The target is the archaeal histone HAN1 subunit A, from unclassified Candidatus Heimdallarchaeota.

Target sequence: MARMVKFANSQIEKLIRDAGAFRVSADAVTRFNEIMTEKGLSIARYAVEIARHSGRKTVKADDIKLASER

Starting nanobody, numbered sequentially along the chain: QVQLVESGGGVVQPGRSLRLSCAASGSDFRIIINGWYRQAPGKQRELVASIILSNGSINYADSVKGRFTISRDNSKNTMYLQMNSLKPEDTAVYYCYAFVRLLYVRGSDGLESYWGQGTQVTVSS

This is the structural model for those sequences.
Amino acid sequence: MARMVKFANSQIEKLIRDAGAFRVSADAVTRFNEIMTEKGLSIARYAVEIARHSGRKTVKADDIKLASER
Amino acid sequence: QVQLVESGGGVVQPGRSLRLSCAASGSDFRIIINGWYRQAPGKQRELVASIILSNGSINYADSVKGRFTISRDNSKNTMYLQMNSLKPEDTAVYYCYAFVRLLYVRGSDGLESYWGQGTQVTVSS
Repeated sequence: MARMVKFANSQIEKLIRDAGAFRVSADAVTRFNEIMTEKGLSIARYAVEIARHSGRKTVKADDIKLASER
Repeated sequence: QVQLVESGGGVVQPGRSLRLSCAASGSDFRIIINGWYRQAPGKQRELVASIILSNGSINYADSVKGRFTISRDNSKNTMYLQMNSLKPEDTAVYYCYAFVRLLYVRGSDGLESYWGQGTQVTVSS
């Protein structure tokens, strides 16, 4: 089982610092990136299914919105 | 996990009707999308009709619009396809499809696709 990252670690570090972190360890950045990637792919897969079963080949912003709501 | 069981297929003359049913069973899941697909000999499987449960949107393939109606009985987790004015071109194996969220899974988002085994619909004189 590969743990996948799709984002630049520098952007993940910036996100954590913008939330108020004074220091961020490298392994915390990596772990956050893995979790964000997993959640992002989950939203994307859901949105792709919505678009497909709406008769479309294009994922629209409303599909992403629907995929992110519980 | 989730099991889908279709029923209602058969051999009918052109112009007649059939009603397909698909019952979903299992524990700790929620259906996100229900759909009917079909595959005719020598052709790729195609989406026929679908319902997105969160907003009730229904989509039909152009070839069946106005003739087929998809519906659900939410209390029974059962989906239906009413097929009216059947044509020989509708001859195919019809598959029940469900895109679901499994509620108690580890190491995944719980999003899974399930297929029924298919039911044959034959429209011929």

All structures and outcomes here are computed predictions rather than measurements, and real binding may differ.

## Round 1: L111V

The starting nanobody is the first parent sequence, the best design so far against which each variant is compared. L111V shortens a CDR3 leucine that rests against the target's Y46. The modelled interaction gets weaker, and the edit is dropped. The variant has no reliable placement on the target, so its contacts cannot be read. Valine is shorter and branches nearer the backbone, so it may not reach the helix as leucine does.

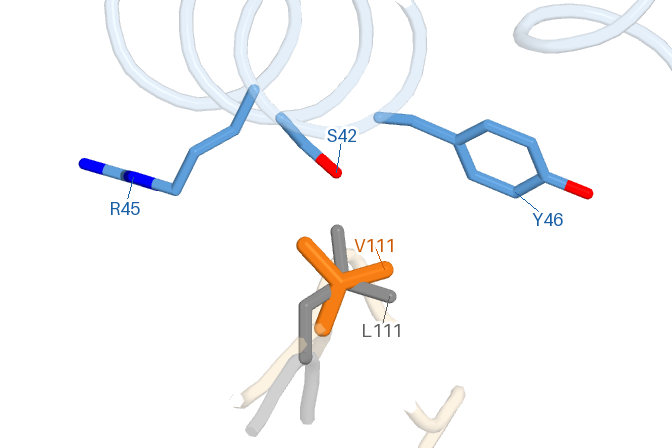
L111V near target S42, R45 and Y46, with the old side chain in gray, the new one in orange and target residues in blue. These views use one predicted model apiece and draw its polar contacts as dashes; a bond that most other predictions lack is treated as absent in the text.

## Round 2: N59Y

In CDR2, N59Y replaces an asparagine that lies against the target's S54. This strengthens the modelled interaction, and Y59 enters the parent sequence. The tyrosine covers both S54 and the loop residue G55 of the target. Elsewhere, the binder's I52, N55 and L111 gain packing on H53, L66 and S42 respectively, while its D109 loses a hydrogen bond to S42. A flat ring plausibly suits the helix end, where small residues leave the backbone exposed.

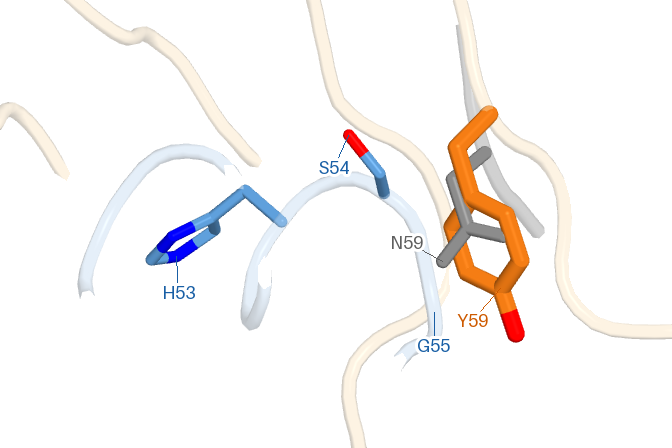
N59Y beside target H53, S54 and G55.

## Round 3: Y97W

Y97, at the base of CDR3, hydrogen bonds to the target's E49 and packs against H53. With Y97W, the modelled interaction becomes much weaker, and no convincing pose emerges. Tryptophan lacks the hydroxyl and has a larger ring system, which may not fit beside H53. The parent sequence keeps Y97.

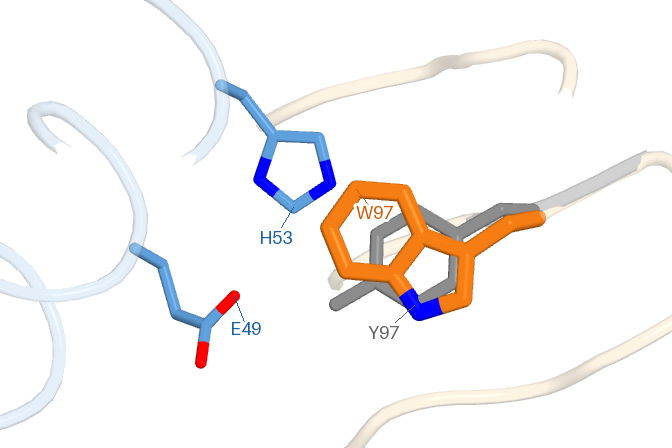
Y97W with target E49 and H53.

## Round 4: Y59R

Y59R puts arginine in place of the ring covering the target's S54 and G55. The modelled interaction weakens sharply, so Y59 stays. Arginine still touches both residues and even hydrogen bonds to the S54 backbone. The binder's D109 regains its bond to S42, while N55 loses L66. These contacts do not explain so large a loss, though a positive charge may be unwelcome near the target's R52 and R56.

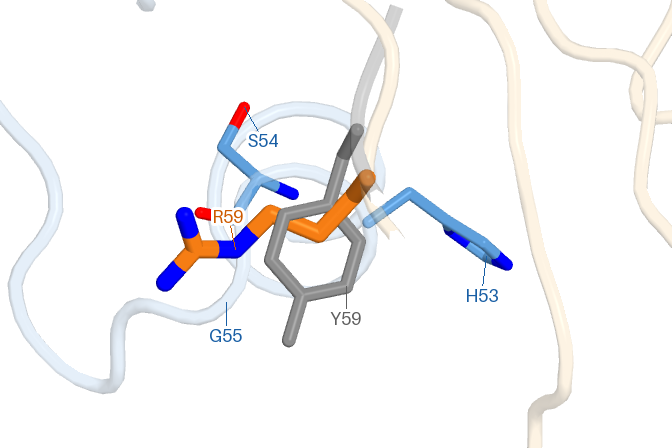
Y59R next to target H53, S54 and G55.

## Round 5: S50H, Y97H and F99K

The binder's S50 packs on the target's H53 and hydrogen bonds to its backbone, Y97 engages E49 and H53, and F99 lies against Y46 and E49. Together, S50H, Y97H and F99K leave the modelled interaction far weaker and are discarded. No dependable pose is found. Crowding H53 or swapping a packing ring for a charge could each do harm, but the effects cannot be separated.

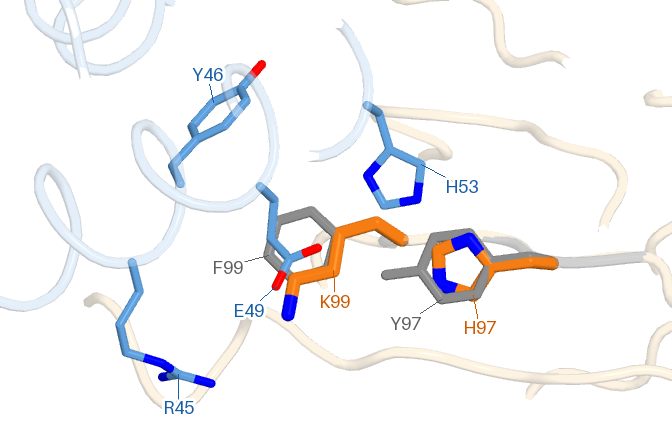
F99K and Y97H with target R45, Y46, E49 and H53.

## Round 6: I33V, I52L and D109G

I33V trims a CDR1 residue touching the target's E49, I50 and H53. I52L reshapes another contact with H53, and D109G removes packing on S42 and a salt bridge to R45. The result is a weaker modelled interaction, and the parent sequence stands.

The binder shifts, with V33 retaining only H53, L52 merely grazing the target and G109 making no lasting contact. The binder's I32 moves from Y46 to I50, and its S50 loses packing on H53. A looser fit along the helix is a plausible cause, though no single edit can be blamed.

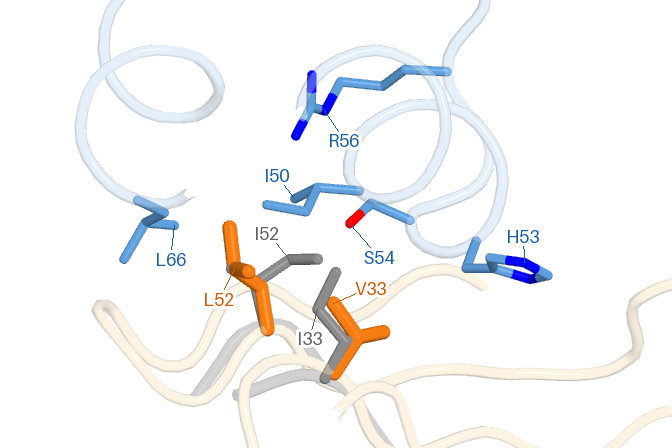
I33V and I52L among target I50, H53, S54, R56 and L66.

## Round 7: Y97W, F99L and R101K

Within CDR3, Y97W and F99L alter the rings that meet the target's Y46, E49 and H53, while R101K changes a residue that only brushes S42 and Y46. The modelled interaction is much weaker, with no trustworthy pose, and none of the edits is kept. Y97W alone had a similar effect, so this round says little about the other two.

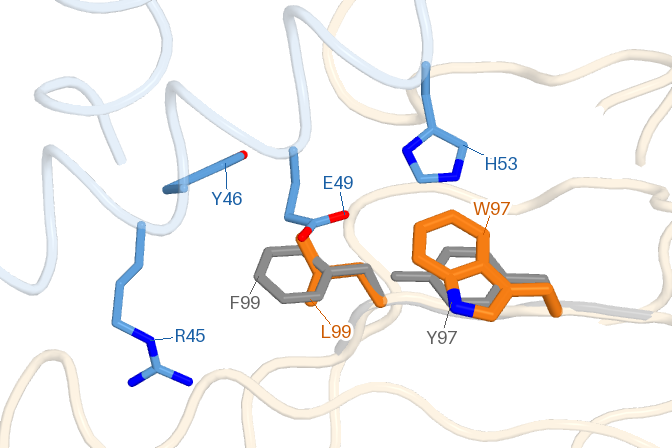
F99L and Y97W near target R45, Y46, E49 and H53.

## Round 8: S50W and Y59R

S50W enlarges the serine tucked against the target's H53, and Y59R replaces the ring over its S54 and G55. A large drop in the modelled interaction follows, and both are set aside. Y59R alone still gave a defined pose, whereas this pair does not, suggesting that tryptophan is too bulky for the space beside H53.

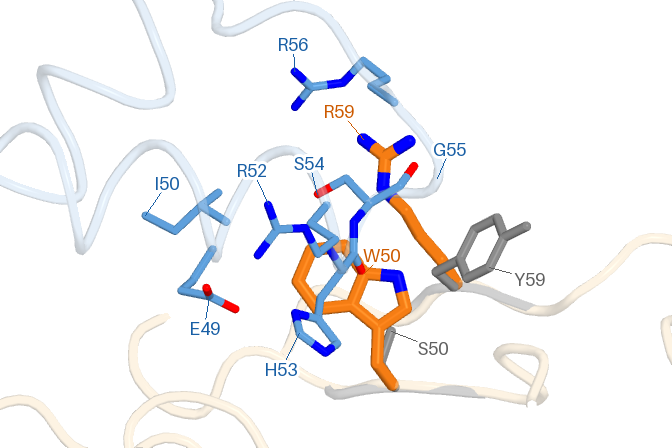
Y59R and S50W along target residues E49, I50 and R52 to R56.

## Round 9: I32F and I33L

In CDR1, I32F changes the residue resting on the target's Y46, and I33L changes its neighbour spanning E49, I50 and H53. The modelled interaction gets far weaker, so both isoleucines remain. The model cannot place this variant with confidence. Both edits preserve hydrophobicity, which points to shape as the problem, at either position or both.

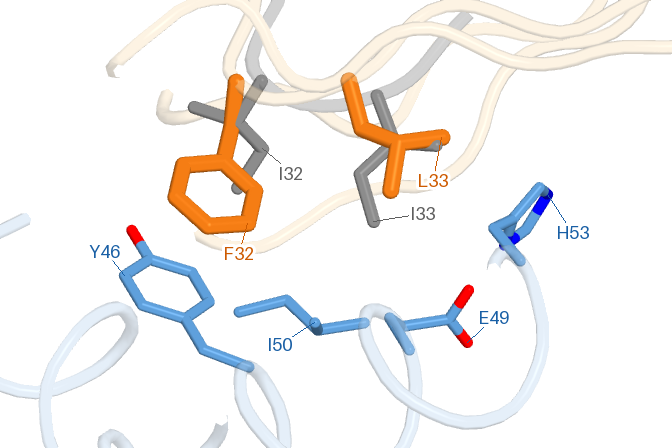
I33L and I32F facing target Y46, E49, I50 and H53.

## Round 10: I32L, Y59N and D109S

I32L alters the contact with the target's Y46, Y59N returns asparagine to the site over S54 and G55, and D109S removes the acid that meets S42 and R45. The modelled interaction is about the same, and the parent sequence is retained. L32 still packs on Y46, N59 reaches only S54, and S109 just skims R45. Since the round 2 gain is undone at no clear cost, another edit may be compensating, and the salt bridge looks dispensable.

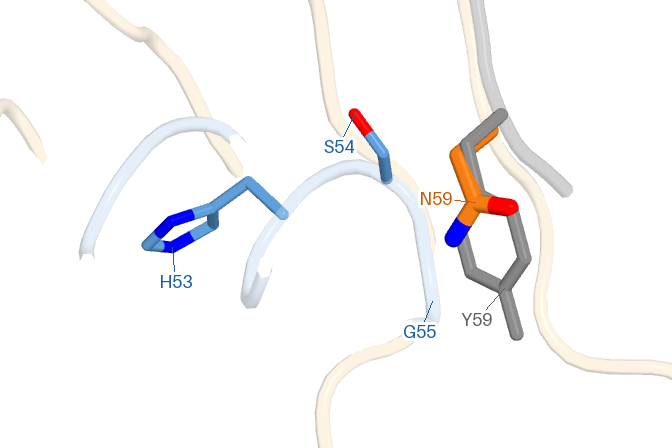
Y59N beside target H53, S54 and G55.

## Round 11: I52S, Y59N and R101D

I52S makes a residue packing on the target's H53 small and polar. Y59N removes the ring over S54 and G55, and R101D reverses a charge that lightly touches S42 and Y46. This combination greatly weakens the modelled interaction and is not kept. No reliable pose remains. Y59N was tolerated in the previous round, so suspicion falls on the lost hydrophobic bulk at 52 or the new charge at 101.

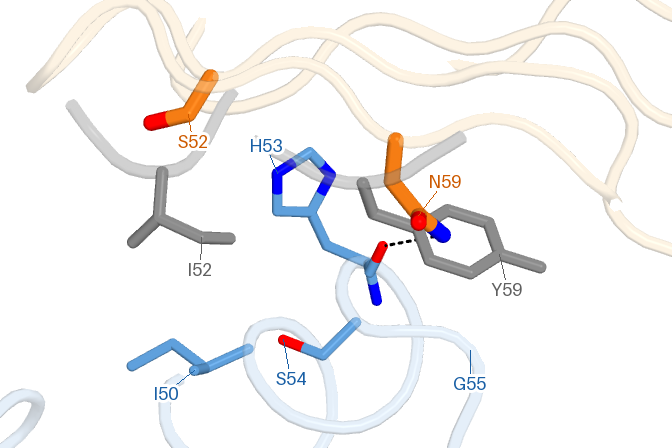
Y59N and I52S with target I50, H53, S54 and G55.

## Round 12: I32L and Y97G

I32L, against the target's Y46, is now paired with Y97G, which deletes the side chain engaging E49 and H53. The modelled interaction weakens, leaving the parent sequence unchanged. L32 holds on to Y46, but G97 makes no stable contact, and the binder's I52 also loses H53. New contacts from the binder's S108 to E38 and L41 apparently do not make up for this. The missing tyrosine is the likelier cause, as I32L was tolerated in round 10.

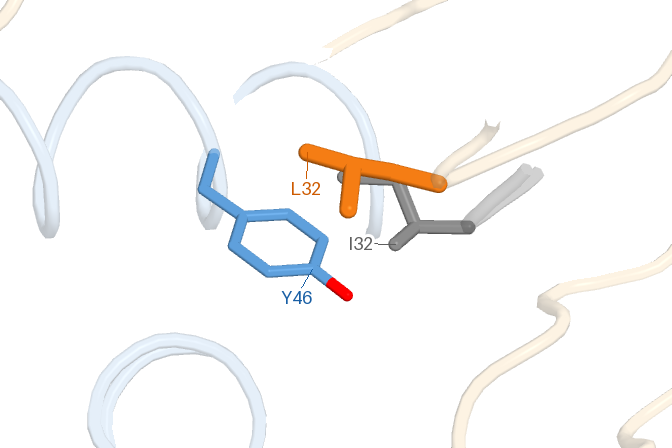
I32L against target Y46.

## Round 13: Y97F

Y97F removes only the hydroxyl from the residue that bonds to the target's E49 and packs on H53. The modelled interaction gets weaker, and tyrosine stays. F97 still meets H53, but the E49 bond is gone and the pose shifts. The binder's I32 trades Y46 for L66, I33 loses E49, and S50 loses its packing on H53. The hydroxyl probably helps hold the binder in register along the helix.

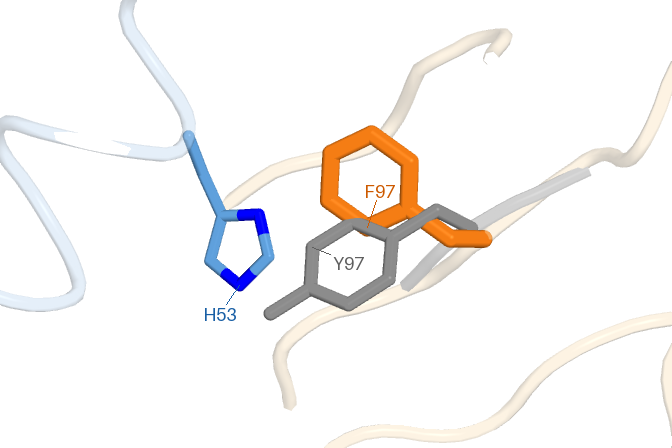
Y97F next to target H53.

## Round 14: I32N

I32N puts a polar amide where isoleucine rests on the target's Y46. There is little change in the modelled interaction, and the edit is not adopted. N32 packs on Y46 too, suggesting that this position needs a side chain of moderate size more than a strictly hydrophobic one.

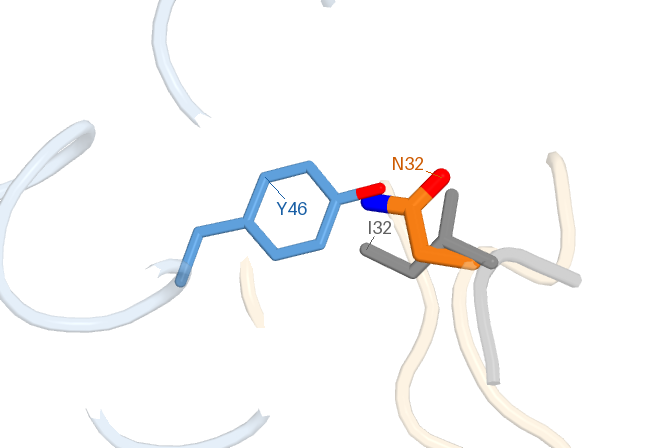
I32N against target Y46.

## Round 15: I32L and R106P

I32L again changes the contact with the target's Y46, this time alongside R106P, at a CDR3 position with no persistent target contact. The modelled interaction gets stronger, and both edits join the parent sequence. L32 packs on Y46 as before and P106 stays clear of the interface, so the contacts do not explain the gain. Proline might stiffen the loop, but neither edit is tested alone.

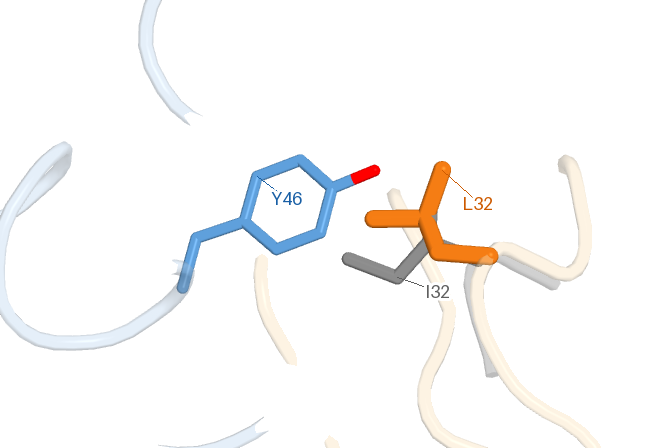
I32L beside target Y46.

## Round 16: D109K

In the current parent sequence, D109 packs on and hydrogen bonds to the target's S42, and forms a salt bridge with R45. D109K reverses its charge. The modelled interaction holds about steady, and the edit is not carried forward. K109 only grazes E38 and R45, but the binder's S108 now hydrogen bonds to E38 and packs on L41. The loop seems to exchange one set of contacts for a comparable one.

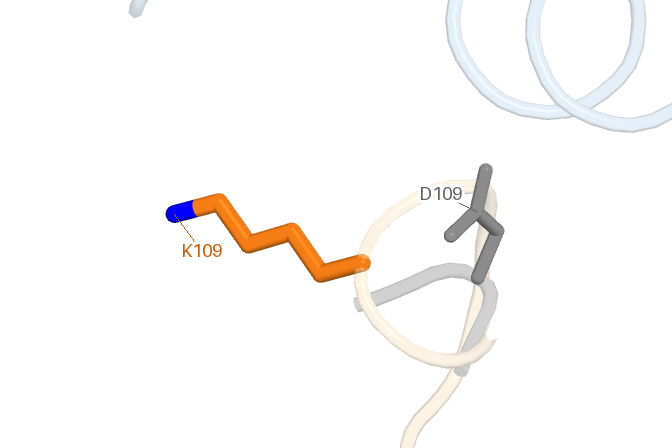
Close-up of D109K, with no target residue near enough to be drawn.

## Round 17: S108A and D109K

S108A changes a serine with no lasting target contact in the parent sequence, while D109K again removes the links to the target's S42 and R45. The modelled interaction is essentially unchanged, so neither is kept. A108 packs on L41 and S42 and makes a backbone hydrogen bond to E38, which K109 only brushes. The binder's F99 also gains R45. Alanine appears to fit here, but adds no clear benefit over D109K alone.

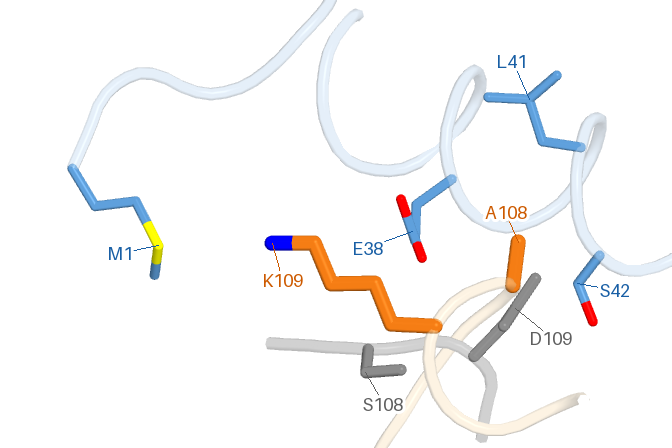
S108A and D109K near target M1, E38, L41 and S42.

## Round 18: L32D, I33V and Y59L

L32D places an acid against the target's Y46, I33V shortens the residue spanning E49, I50 and H53, and Y59L replaces the ring over S54 and G55. The modelled interaction ends up far weaker, and the parent sequence stands.

D32 gains a hydrogen bond to Y46 and a salt bridge to R70. However, V33 keeps only H53, L59 keeps only G55, and the binder's Y37 loses packing on H53. The lost packing may outweigh the new polar contacts, though the edits cannot be judged separately.

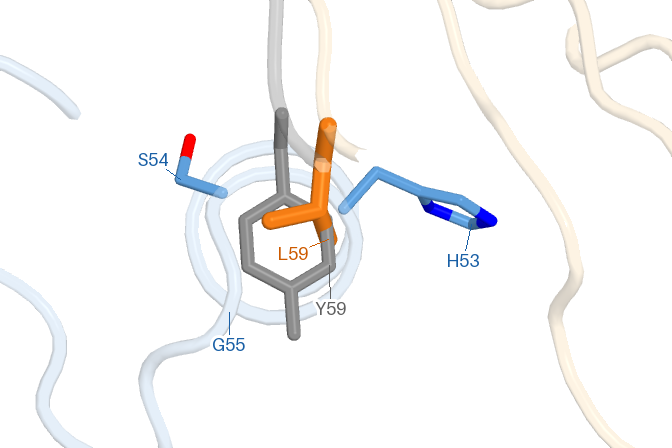
Y59L with target H53, S54 and G55.

## Round 19: S54A, S108A and D109K

The binder's own S54, in CDR2, only lightly touches the target's Y46 and L66. S54A is combined with S108A, at a position without steady contact, and D109K, which gives up the bonds to S42 and R45. The modelled interaction strengthens, and all three edits are kept.

A54 packs on the target's L66 and R70. A108 packs on L41 and S42 and makes a backbone hydrogen bond to R45, while K109 just brushes M1. This variant differs from round 17 only by S54A, so that edit earns the credit in this background. A small nonpolar side chain probably suits L66 better than a hydroxyl does.

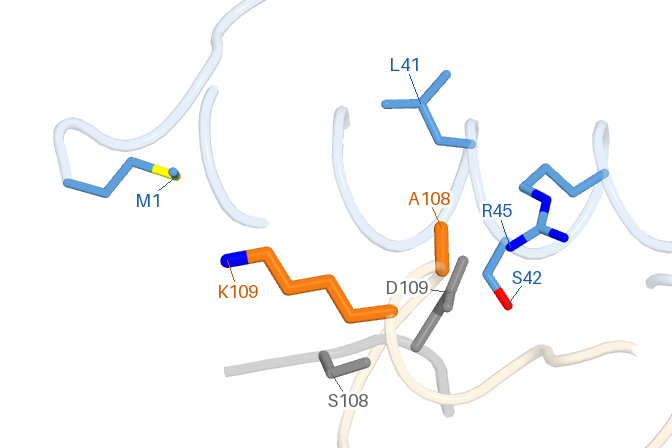
S108A and D109K with target M1, L41, S42 and R45.

## The resulting design

The best design overall comes from round 19 and carries I32L, S54A, N59Y, R106P, S108A and D109K. Its modelled interaction is far stronger than that of the starting nanobody, although the interface is predicted with only moderate confidence.

Final sequence: QVQLVESGGGVVQPGRSLRLSCAASGSDFRILINGWYRQAPGKQRELVASIILANGSIYYADSVKGRFTISRDNSKNTMYLQMNSLKPEDTAVYYCYAFVRLLYVPGAKGLESYWGQGTQVTVSS

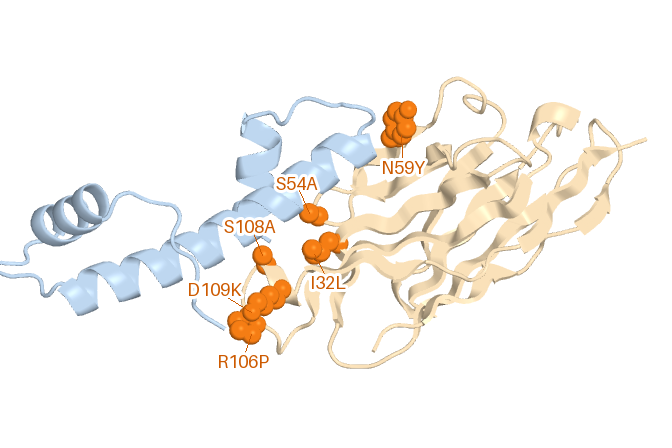
The final complex, with the target in pale blue, the binder in pale orange and side chains that differ from the start as orange spheres.

## What this target wants

The predictions favor a close fit around the target's H53, supplied by the binder's I33, Y37, L47, S50, I52 and Y97. They favor a small residue at 50, isoleucine at 33 and 52, and F99 against the target's Y46 and E49, although these positions were only edited in combinations. Tyrosine does better at 97 than phenylalanine or tryptophan, even though its bond to E49 is not seen in the final model.

Around this core, the predictions favor tyrosine at binder position 59 over the helix end, alanine at 54 against L66, and leucine rather than valine at 111. Position 32 accepts medium-sized side chains against Y46, and a small residue at 108 can lie against L41 and S42. Proline at 106 is compatible with the interface, and the salt bridge from 109 is optional.

The changes to avoid, on these predictions, are added bulk or lost packing around the target's H53, and arginine at binder position 59. A new hydrogen bond or salt bridge does not by itself make the modelled interaction stronger.